Our problem is a patch of mixed chemistry. The target is a minor capsid protein from Bacilli, and the sequence shown may be just one of its domains. Its patch sets greasy and aromatic side chains beside polar groups and exposed backbone, so a binder has to bury the first without leaving the second unsatisfied. The binder is a nanobody, which reaches the patch mainly through three loops, CDR1 to CDR3. All the structures here, and every gain or loss in binding, were computed, not measured.

The target's sequence: MDLWERLSDSIDSIQGLPMPCSMGFLDGEDTLCVYSMPGSRTVEEYFDGTKEREMLYEVGFNTKDQEKANKTLWLISNHLDELSTLNSEDESFVFLGIEISETPFVSEQDVQGISTYLLGIKITIHQFKN

The starting nanobody: QVQLVESGGGLVQTGDSLRLSCAASGRTSSLYAMGWFRQAPGKERELVAAIMASNDEIYYADFAKGRFTISRDNAKNMLYLRMSSLKPEDTAVYYCAALTKPGTLRRLEKNAYWGQGTQVTVSS

Predicted starting complex, target first:
Amino acid sequence: MDLWERLSDSIDSIQGLPMPCSMGFLDGEDTLCVYSMPGSRTVEEYFDGTKEREMLYEVGFNTKDQEKANKTLWLISNHLDELSTLNSEDESFVFLGIEISETPFVSEQDVQGISTYLLGIKITIHQFKN
Amino acid sequence: QVQLVESGGGLVQTGDSLRLSCAASGRTSSLYAMGWFRQAPGKERELVAAIMASNDEIYYADFAKGRFTISRDNAKNMLYLRMSSLKPEDTAVYYCAALTKPGTLRRLEKNAYWGQGTQVTVSS
Repeated sequence: MDLWERLSDSIDSIQGLPMPCSMGFLDGEDTLCVYSMPGSRTVEEYFDGTKEREMLYEVGFNTKDQEKANKTLWLISNHLDELSTLNSEDESFVFLGIEISETPFVSEQDVQGISTYLLGIKITIHQFKN
Repeated sequence: QVQLVESGGGLVQTGDSLRLSCAASGRTSSLYAMGWFRQAPGKERELVAAIMASNDEIYYADFAKGRFTISRDNAKNMLYLRMSSLKPEDTAVYYCAALTKPGTLRRLEKNAYWGQGTQVTVSS
């Protein structure tokens, strides 16, 4: 299922991002990425094996520049909040909707002054049987 | 509280296939993800592939897409990495990892259990 990849590409398409938003795990300074979160659930299952699912993701931004991080995550939040379509490239899912589950916030700061900024995302889909 | 033991590394030729195995034991029920990392001499450790524990979503690094396959056997507590079309640049120590927190923001080593590593060497 290519939902995570399509979400990353949608975010990376935003004009005015200070850096690419990559799919994967954060590590280090000045990293912007989107990753899967625990707590995804099946809301409904149909006879053909299609599942209606709520999929959880988070955008993380590690940086010392608080103003840049806040502006960037609000750009992403506004883009996603207006998103009406998100098309699978391998026909593995149909997009039903997206909502911001957690608006931009600072999670932590390390001893080197790097702050972690987070944005929570929930996507509802129909996922097709493989 | 999680112990990881890798096996299956070795010396192979360019174009060969190899399957790495990782036996997991201990408290595995609350993990965020399991994955494979690699570290070549003089380079930083890098993520190869991961499977999310709660929803089985799979991540592949760009260099692994189409060549490597991650899988797991929950009944045996085993994680696998099948590597095909191997190249000299795939030469590295491969580590199994059990990740305990989502996102793995900073301090990856503090938020993961690691195996001892298994050497893979790909000759031309």

Both chains are numbered straight along these sequences. On the target, W4, M23, F25, M37, P38, M55 and Y57 offer greasy or aromatic surface, while S36 and the backbone around L26 offer hydrogen bonds. In the starting model, the binder's Y32 in CDR1 sat against F25 and P38, and its side chain hydrogen-bonded to the backbone of S36. From CDR2, M52 and Y59 covered W4 and its neighbors, while N55 and E57 bonded to S36. CDR3 supplied P102 against M37, and R106 paired with D110. This was our first current lead.

## Variant 1

The changes were S54Y and Y59H in CDR2 and L105F in CDR3. In the binder, S54 only grazed the target's M37, P38 and G39; Y59 lay against W4, M23 and G24; L105 rested on L26 and T116. Together, the changes were predicted to diminish binding, so the lead stayed as it was. The model settled on no reliable pose, so there are no new contacts to read. One possible factor is that histidine is smaller and more polar than tyrosine, a poorer match for W4 and M23.

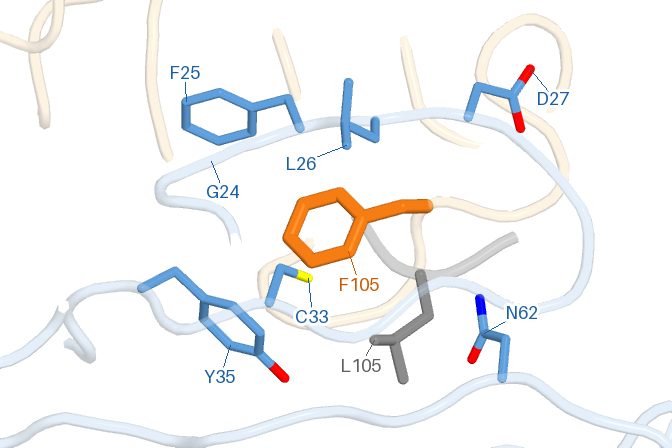
The L105F change in the binder, with the old side chain in gray, the new one in orange and target residues G24, F25, L26, D27, C33, Y35 and N62 in blue. Each close-up shows one of several predicted models, with close polar atoms joined by dashes; only those that persist from model to model count as bonds in the text.

## Variant 2

Next came N55D in CDR2 with G103T and L108V in CDR3. The binder's N55 hydrogen-bonded to the target's S36, G103 shared a backbone-to-backbone hydrogen bond with L26, and L108 had no steady contact. Predicted binding was strongly diminished, and the lead was kept. No dependable pose emerged. N55D adds a negative charge where a neutral side chain had been bonding, which may have hurt, but the trio was never separated.

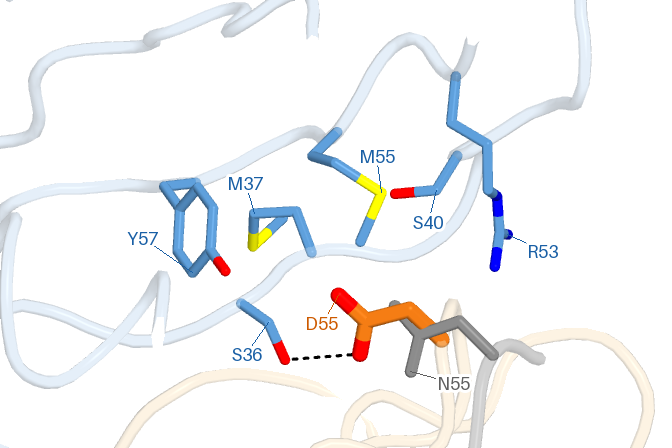
The N55D change in the binder, with target residues S36, M37, S40, R53, M55 and Y57.

## Variant 3

This variant carried S54N, Y59E and P102K. As before, the binder's S54 made only light contact with M37, P38 and G39 of the target, and Y59 covered W4, M23 and G24. P102 sat on M37. The set was predicted to diminish binding by a wide margin, and the lead did not move. Again the modelled placement was too uncertain to interpret. Two of the changes put charge where the binder had met largely greasy surface, a plausible cost in both places.

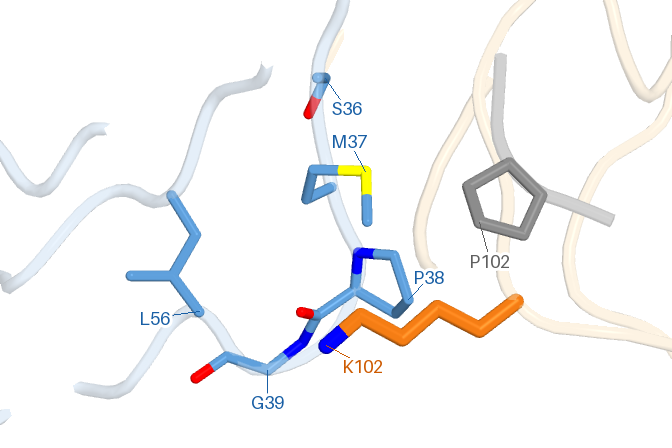
The P102K change, with the variant laid onto the earlier design's pose and target residues S36, M37, P38, G39 and L56 drawn.

## Variant 4

All three changes fell in CDR3: L99F, L105F and E109G. The binder's L99 just brushed the target's F25, L105 rested on L26 and T116, and E109 touched nothing steadily. A large predicted loss of binding followed, leaving the lead unchanged. With no trustworthy pose, the contacts cannot say which change mattered. The extra bulk of two phenylalanines may have been hard to fit, and glycine could have loosened the loop.

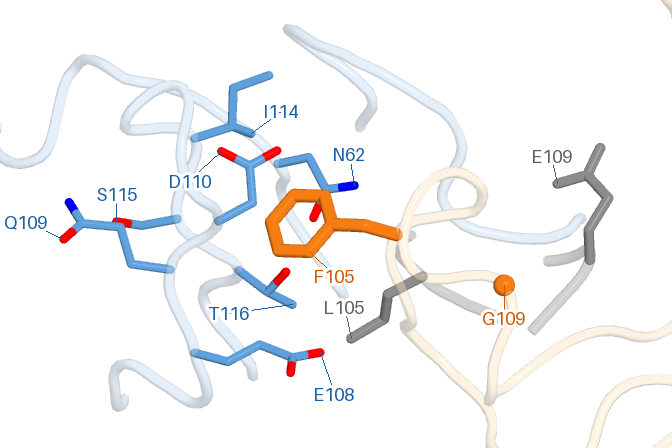
The L105F and E109G changes in the binder, with target residues N62, E108, Q109, D110, I114, S115 and T116.

## Variant 5

Here S54D and Y59F in CDR2 joined T104N in CDR3. In the lead, the binder's S54 grazed M37, P38 and G39 of the target, Y59 lay on W4, M23 and G24, and T104 sat against F25. This combination was predicted to boost binding greatly, and all three changes were carried forward.

The new D54 rested on P38, and its side chain hydrogen-bonded to the backbone of G39 and S40. F59 kept the contacts of Y59 and added F25. N104 moved its contact to L26, while the unchanged L105 gained contacts with F25 and D27 and a backbone-to-backbone hydrogen bond with L26. An acid that can accept hydrogen bonds from exposed backbone, beside a fully greasy ring on a greasy patch, probably explains part of the gain. How much each change contributed is unknown.

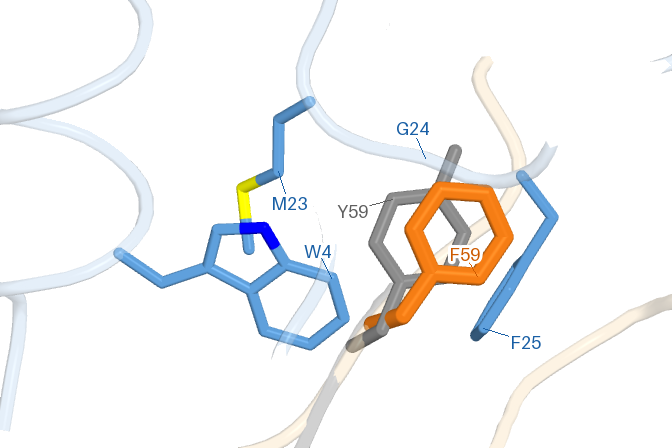
The Y59F change in the binder, with target residues W4, M23, G24 and F25.

## Variant 6

The changes were F59Y, L99F and N104T, with D54 left in place. In the current lead, the binder's F59 covered W4, M23, G24 and F25 of the target, N104 sat on L26, and L99 had no steady contact. Predicted binding was far weaker, so F59, L99 and N104 were retained.

Y59 kept only W4 and M23, and T104 barely reached L26. L105 lost its backbone hydrogen bond with L26 and its contact with D27. New contacts appeared, including a salt bridge from the binder's K65 to E5, but they did not make up the difference. Tyrosine's added hydroxyl may suit this greasy pocket less well, though three changes moved at once.

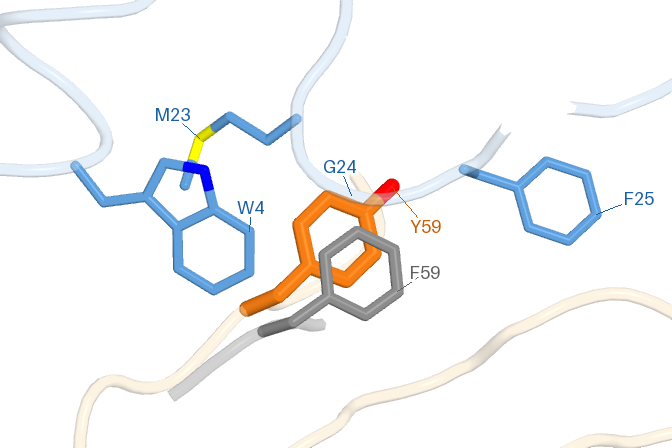
The F59Y change in the binder, with target residues W4, M23, G24 and F25.

## Variant 7

Y32Q, D54V and E57Q were made together. The binder's Y32 lay on F25 and P38 of the target, with its side chain bonded to the backbone of S36. D54 held the backbone of G39 and S40, and E57 touched M1, W4 and Y57 while hydrogen-bonding to S36 and Y57. The prediction was a severe loss of binding; the lead stood. No firm pose was found. Valine cannot make the side-chain hydrogen bonds of D54, and glutamine lacks the aromatic ring of Y32, so both swaps likely removed something useful.

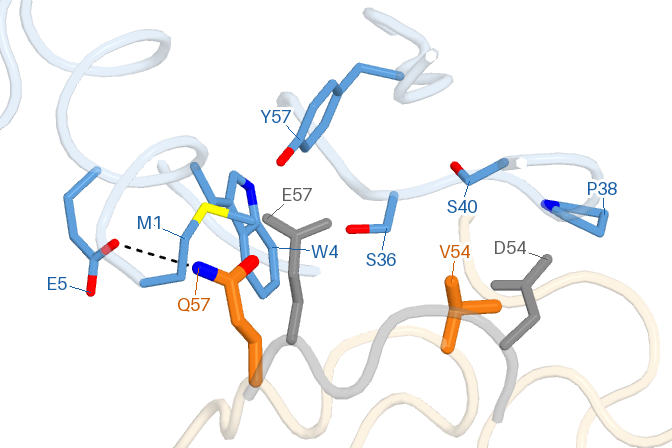
The E57Q and D54V changes in the binder, with target residues M1, W4, E5, S36, P38, S40 and Y57.

## Variant 8

This time F59L was paired with L105Y and R107L. The binder's F59 covered the target's W4, M23, G24 and F25. L105 touched F25 and D27 and shared a backbone hydrogen bond with L26, and R107 formed a salt bridge with E108. The three changes were predicted to diminish binding, and none was adopted.

L59 touched the same four residues, and Y105 kept its neighbors' contacts and added L26. L107, however, only skimmed E108, and the binder's L47 lost F25. The missing salt bridge is the clearest deficit, since leucine carries no charge, and leucine at 59 also gives up an aromatic ring.

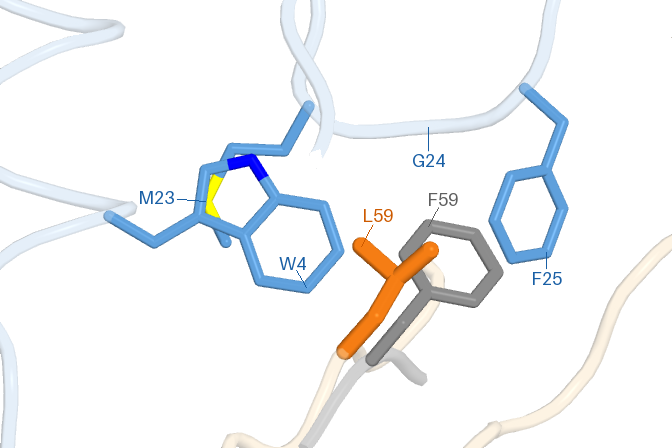
The F59L change in the binder, with target residues W4, M23, G24 and F25.

## Variant 9

The set was Y32E, D54T and I58L. On the binder, Y32 met F25, P38 and the backbone of S36 on the target, D54 met P38 and the backbone of G39 and S40, and I58 lightly touched W4 and M23. Binding was predicted to fall sharply, so the lead held its place. The model gave no clear pose. Swapping an aromatic ring for a charged side chain against F25 and P38 is a likely problem, though not one this variant isolates.

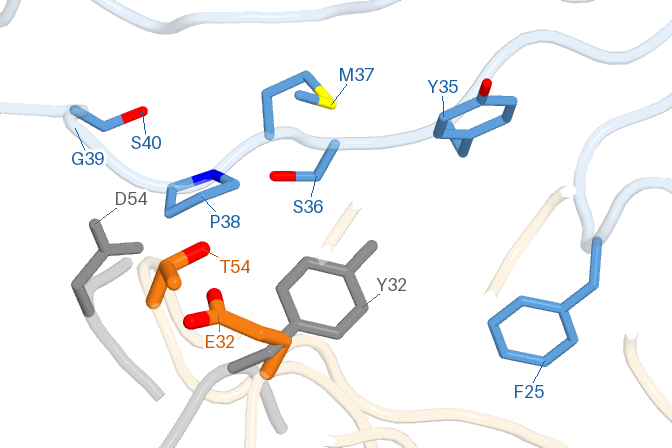
The D54T and Y32E changes in the binder, with target residues F25, Y35, S36, M37, P38, G39 and S40.

## Variant 10

Y32H, E57Q and R107K came next. The binder's Y32 contacted F25, P38 and the backbone of S36 on the target; E57 touched M1, W4 and Y57 and bonded to S36 and Y57; R107 was salt-bridged to E108. The outcome was a predicted drop in binding, again a large one, and the lead was unchanged. No pose could be relied on. Lysine preserves the positive charge at 107, so lost charge there cannot be the explanation; E57Q does remove a negative charge.

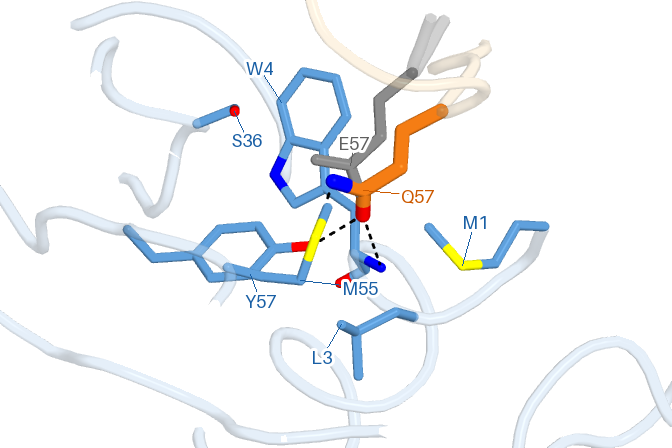
The E57Q change in the binder, with target residues M1, L3, W4, S36, M55 and Y57.

## Variant 11

Three greasy CDR2 residues were changed: M52L, I58V and F59I. The binder's M52 lay on W4 and S36 of the target, I58 made slight contact with W4 and M23, and F59 covered W4, M23, G24 and F25. The model predicted much poorer binding, and the lead remained. It found no convincing pose. All three replacements are still greasy, so greasiness alone seems insufficient; the loss of the aromatic ring at 59 may matter.

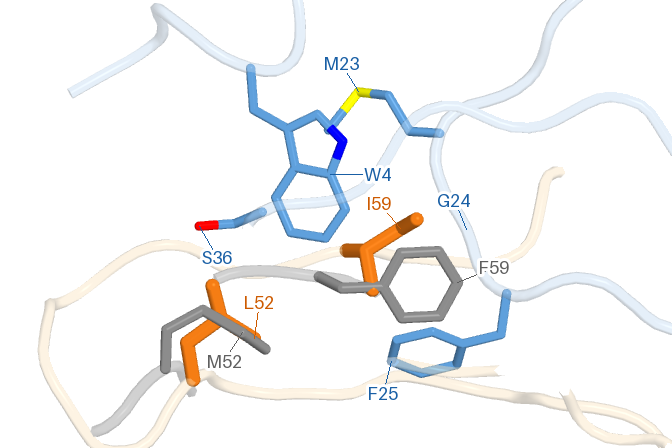
The F59I and M52L changes in the binder, with target residues W4, M23, G24, F25 and S36.

## Variant 12

CDR3 took P102E, N104R and L108R. In the lead, the binder's P102 sat on Y35 and M37 of the target, N104 on L26, and L108 on F25. This trio was predicted to diminish binding heavily, and was dropped.

The whole pose shifted. R104 reached Y35 and formed a salt bridge with E58, but E102 and R108 had no steady contacts, and the binder's Y32 and F59 both lost F25. Charged side chains are costly to bury against greasy surface, so the new salt bridge probably did not repay what was lost.

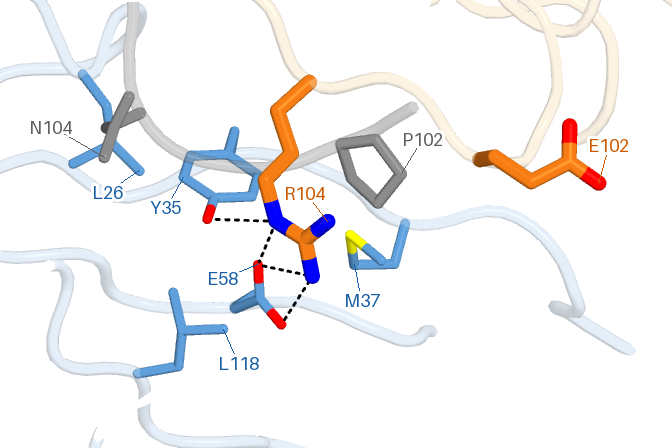
The N104R and P102E changes, with the old binder laid onto the new pose and target residues L26, Y35, M37, E58 and L118 drawn.

## Variant 13

The changes were S29D in CDR1, I58T in CDR2 and N104F in CDR3. The binder's S29 had no steady contact, I58 brushed W4 and M23 of the target, and N104 sat on L26. Predicted binding dropped a long way, and the lead was kept. D29 still touched nothing and T58 brushed the same two residues, while F104 had only a faint contact with L26. Phenylalanine's bulk may fit poorly at 104, but the contacts alone do not account for so large a drop.

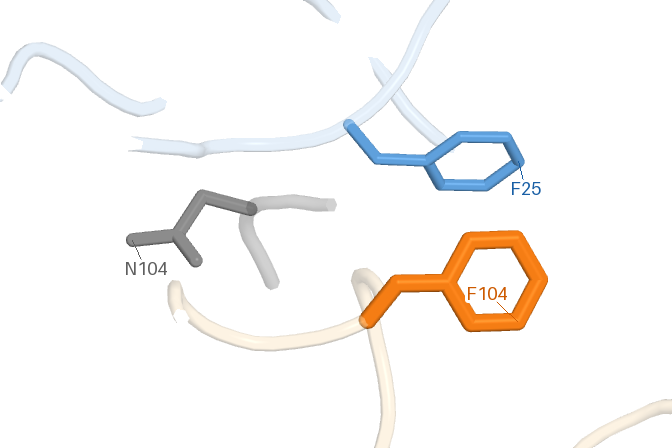
The N104F change, with the old binder laid onto the new pose and target residue F25 drawn.

## Variant 14

L99F, G103F and K110E were all in CDR3. In the binder, L99 and K110 had no steady contact with the target, and G103 lightly touched F25, L26 and Y35. Together they were predicted to boost binding, a clear gain, and all three joined the lead.

F103 now sat firmly on F25, and the unchanged R106 picked up D27 and G28, while L105 let go of F25. F99 and E110 still touched nothing steadily. An aromatic ring against the target's own is a reasonable source of the gain, but the contribution of the other two changes is unresolved.

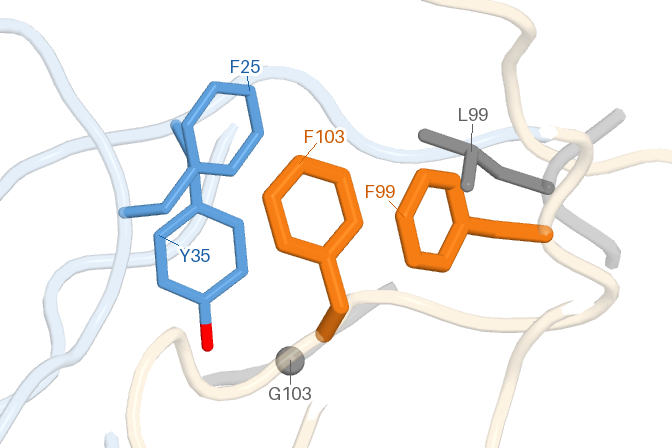
The G103F and L99F changes in the binder, with target residues F25 and Y35.

## Variant 15

Y32W, F59G and R107L were tried on the new lead. The binder's Y32 touched F25, P38 and the backbone of S36 on the target, F59 covered W4, M23, G24 and F25, and R107 paired with E108. A steep loss of binding was predicted, and the lead was left alone. No usable pose resulted. Glycine has no side chain to cover the greasy patch, and leucine cannot form a salt bridge, so either could have contributed.

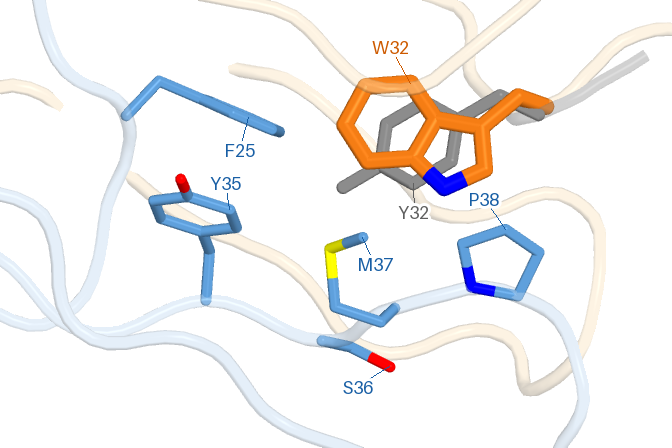
The Y32W change in the binder, with target residues F25, Y35, S36, M37 and P38.

## Variant 16

This variant combined Y32Q, F59M and N104F. Y32 and F59 of the binder both lay on the target's F25, with Y32 also bonded to the backbone of S36; N104 sat on L26. The changes were predicted to diminish binding very substantially, so the lead carried on. The model offered no settled pose. Methionine is greasy but not aromatic, and glutamine is neither, which may explain some of the loss.

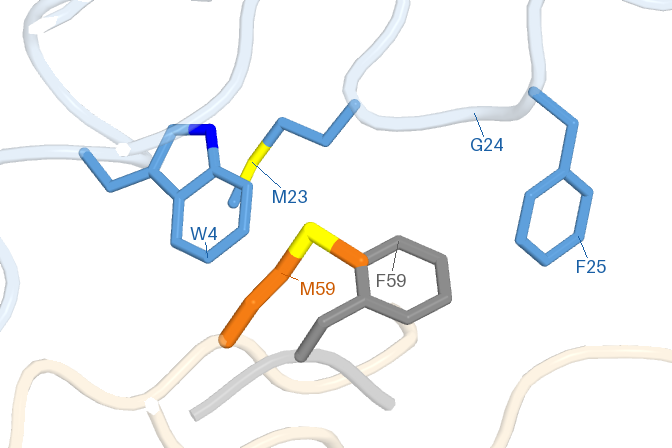
The F59M change in the binder, with target residues W4, M23, G24 and F25.

## Variant 17

CDR2 received D54I, E57D and I58L. The binder's D54 sat on P38 of the target and hydrogen-bonded to S40 and to the backbone of G39 and S40. E57 touched W4, M55 and Y57 and bonded to S36 and Y57, and I58 grazed W4 and M23. Binding was again predicted to be far weaker, with the lead retained. The pose was unreliable. Isoleucine cannot make D54's hydrogen bonds; aspartate keeps E57's charge but is shorter, and may not reach its partners.

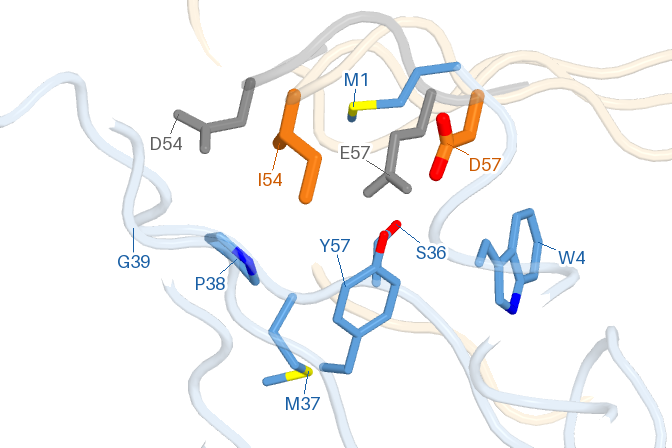
The E57D and D54I changes in the binder, with target residues M1, W4, S36, M37, P38, G39 and Y57.

## Variant 18

The changes were D54S, F59Y and N104T. In the lead, the binder's D54 bonded to the backbone of G39 and S40 on the target, F59 covered W4, M23, G24 and F25, and N104 rested on L26. Their joint effect was a large predicted loss, and the lead was not altered. No pose was clear enough to describe. These are the residues the starting design had at all three positions, so the trio again appears to matter, though its members remain unseparated.

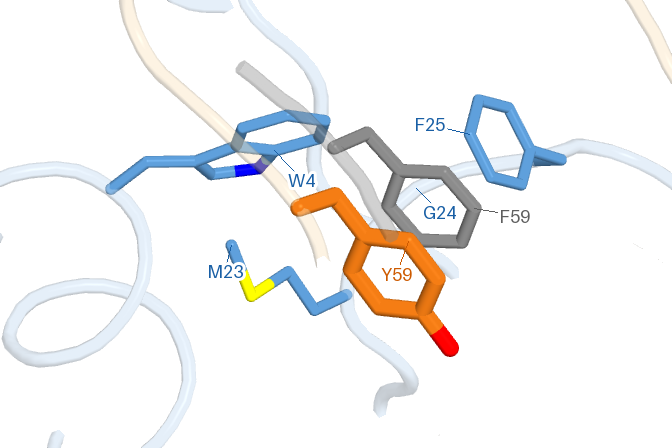
The F59Y change in the binder, with target residues W4, M23, G24 and F25.

## The final design

The last lead was the variant 14 design, predicted to bind far better than the start. It carries S54D, Y59F, L99F, G103F, T104N and K110E.

The final nanobody: QVQLVESGGGLVQTGDSLRLSCAASGRTSSLYAMGWFRQAPGKERELVAAIMADNDEIFYADFAKGRFTISRDNAKNMLYLRMSSLKPEDTAVYYCAAFTKPFNLRRLEENAYWGQGTQVTVSS

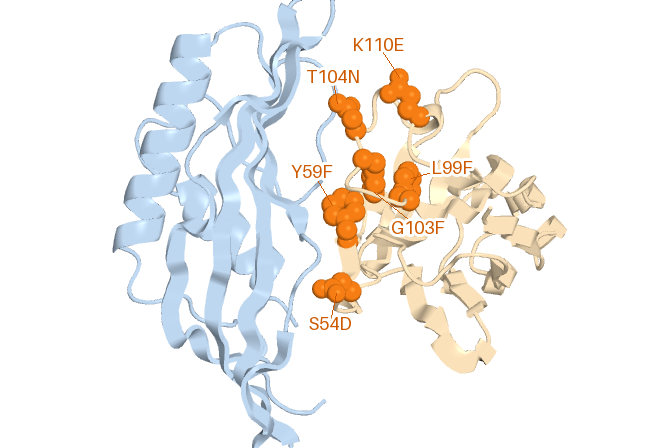
The whole final complex, with the target in pale blue, the binder in pale orange and the side chains that differ from the start as orange spheres.

## What this target wants from a binder

The predictions favor a phenylalanine at binder position 59, over the target's W4, M23, G24 and F25. Tyrosine, leucine, isoleucine, methionine and glycine all appeared in weaker variants, as did histidine and glutamate, though always in company. Position 54 favors aspartate, whose side chain can bond to the backbone of G39 and S40. Neither greasy replacements nor the neutral polar ones tried there did well.

Tyrosine at 32 is best kept: it offers a ring to F25 and P38 and a hydrogen bond to the backbone of S36, and no variant that replaced it improved. Glutamate at 57 also looks worth keeping, since both a neutral and a shorter substitute came with losses.

In CDR3, the predictions favor asparagine at 104, phenylalanine at 103 and leucine at 105, which bonds through its backbone to L26. Proline at 102 suits the greasy side of Y35 and M37; both charged replacements there accompanied large losses. Arginine at 107 pairs with E108, and neither leucine nor lysine served better in the sets tried. Position 99 is a caution: phenylalanine there appeared in both losing and winning sets without ever touching the target steadily, so its value seems to depend on its surroundings.

Broadly, then, the predictions favor aromatic cover over F25 and W4, an acid facing the exposed backbone at G39 and S40, and charge only where a partner waits. They advise against placing charge on the greasy patch, or assuming that any greasy side chain will replace a ring. Because every variant bundled three changes, testing them singly would be the natural next step.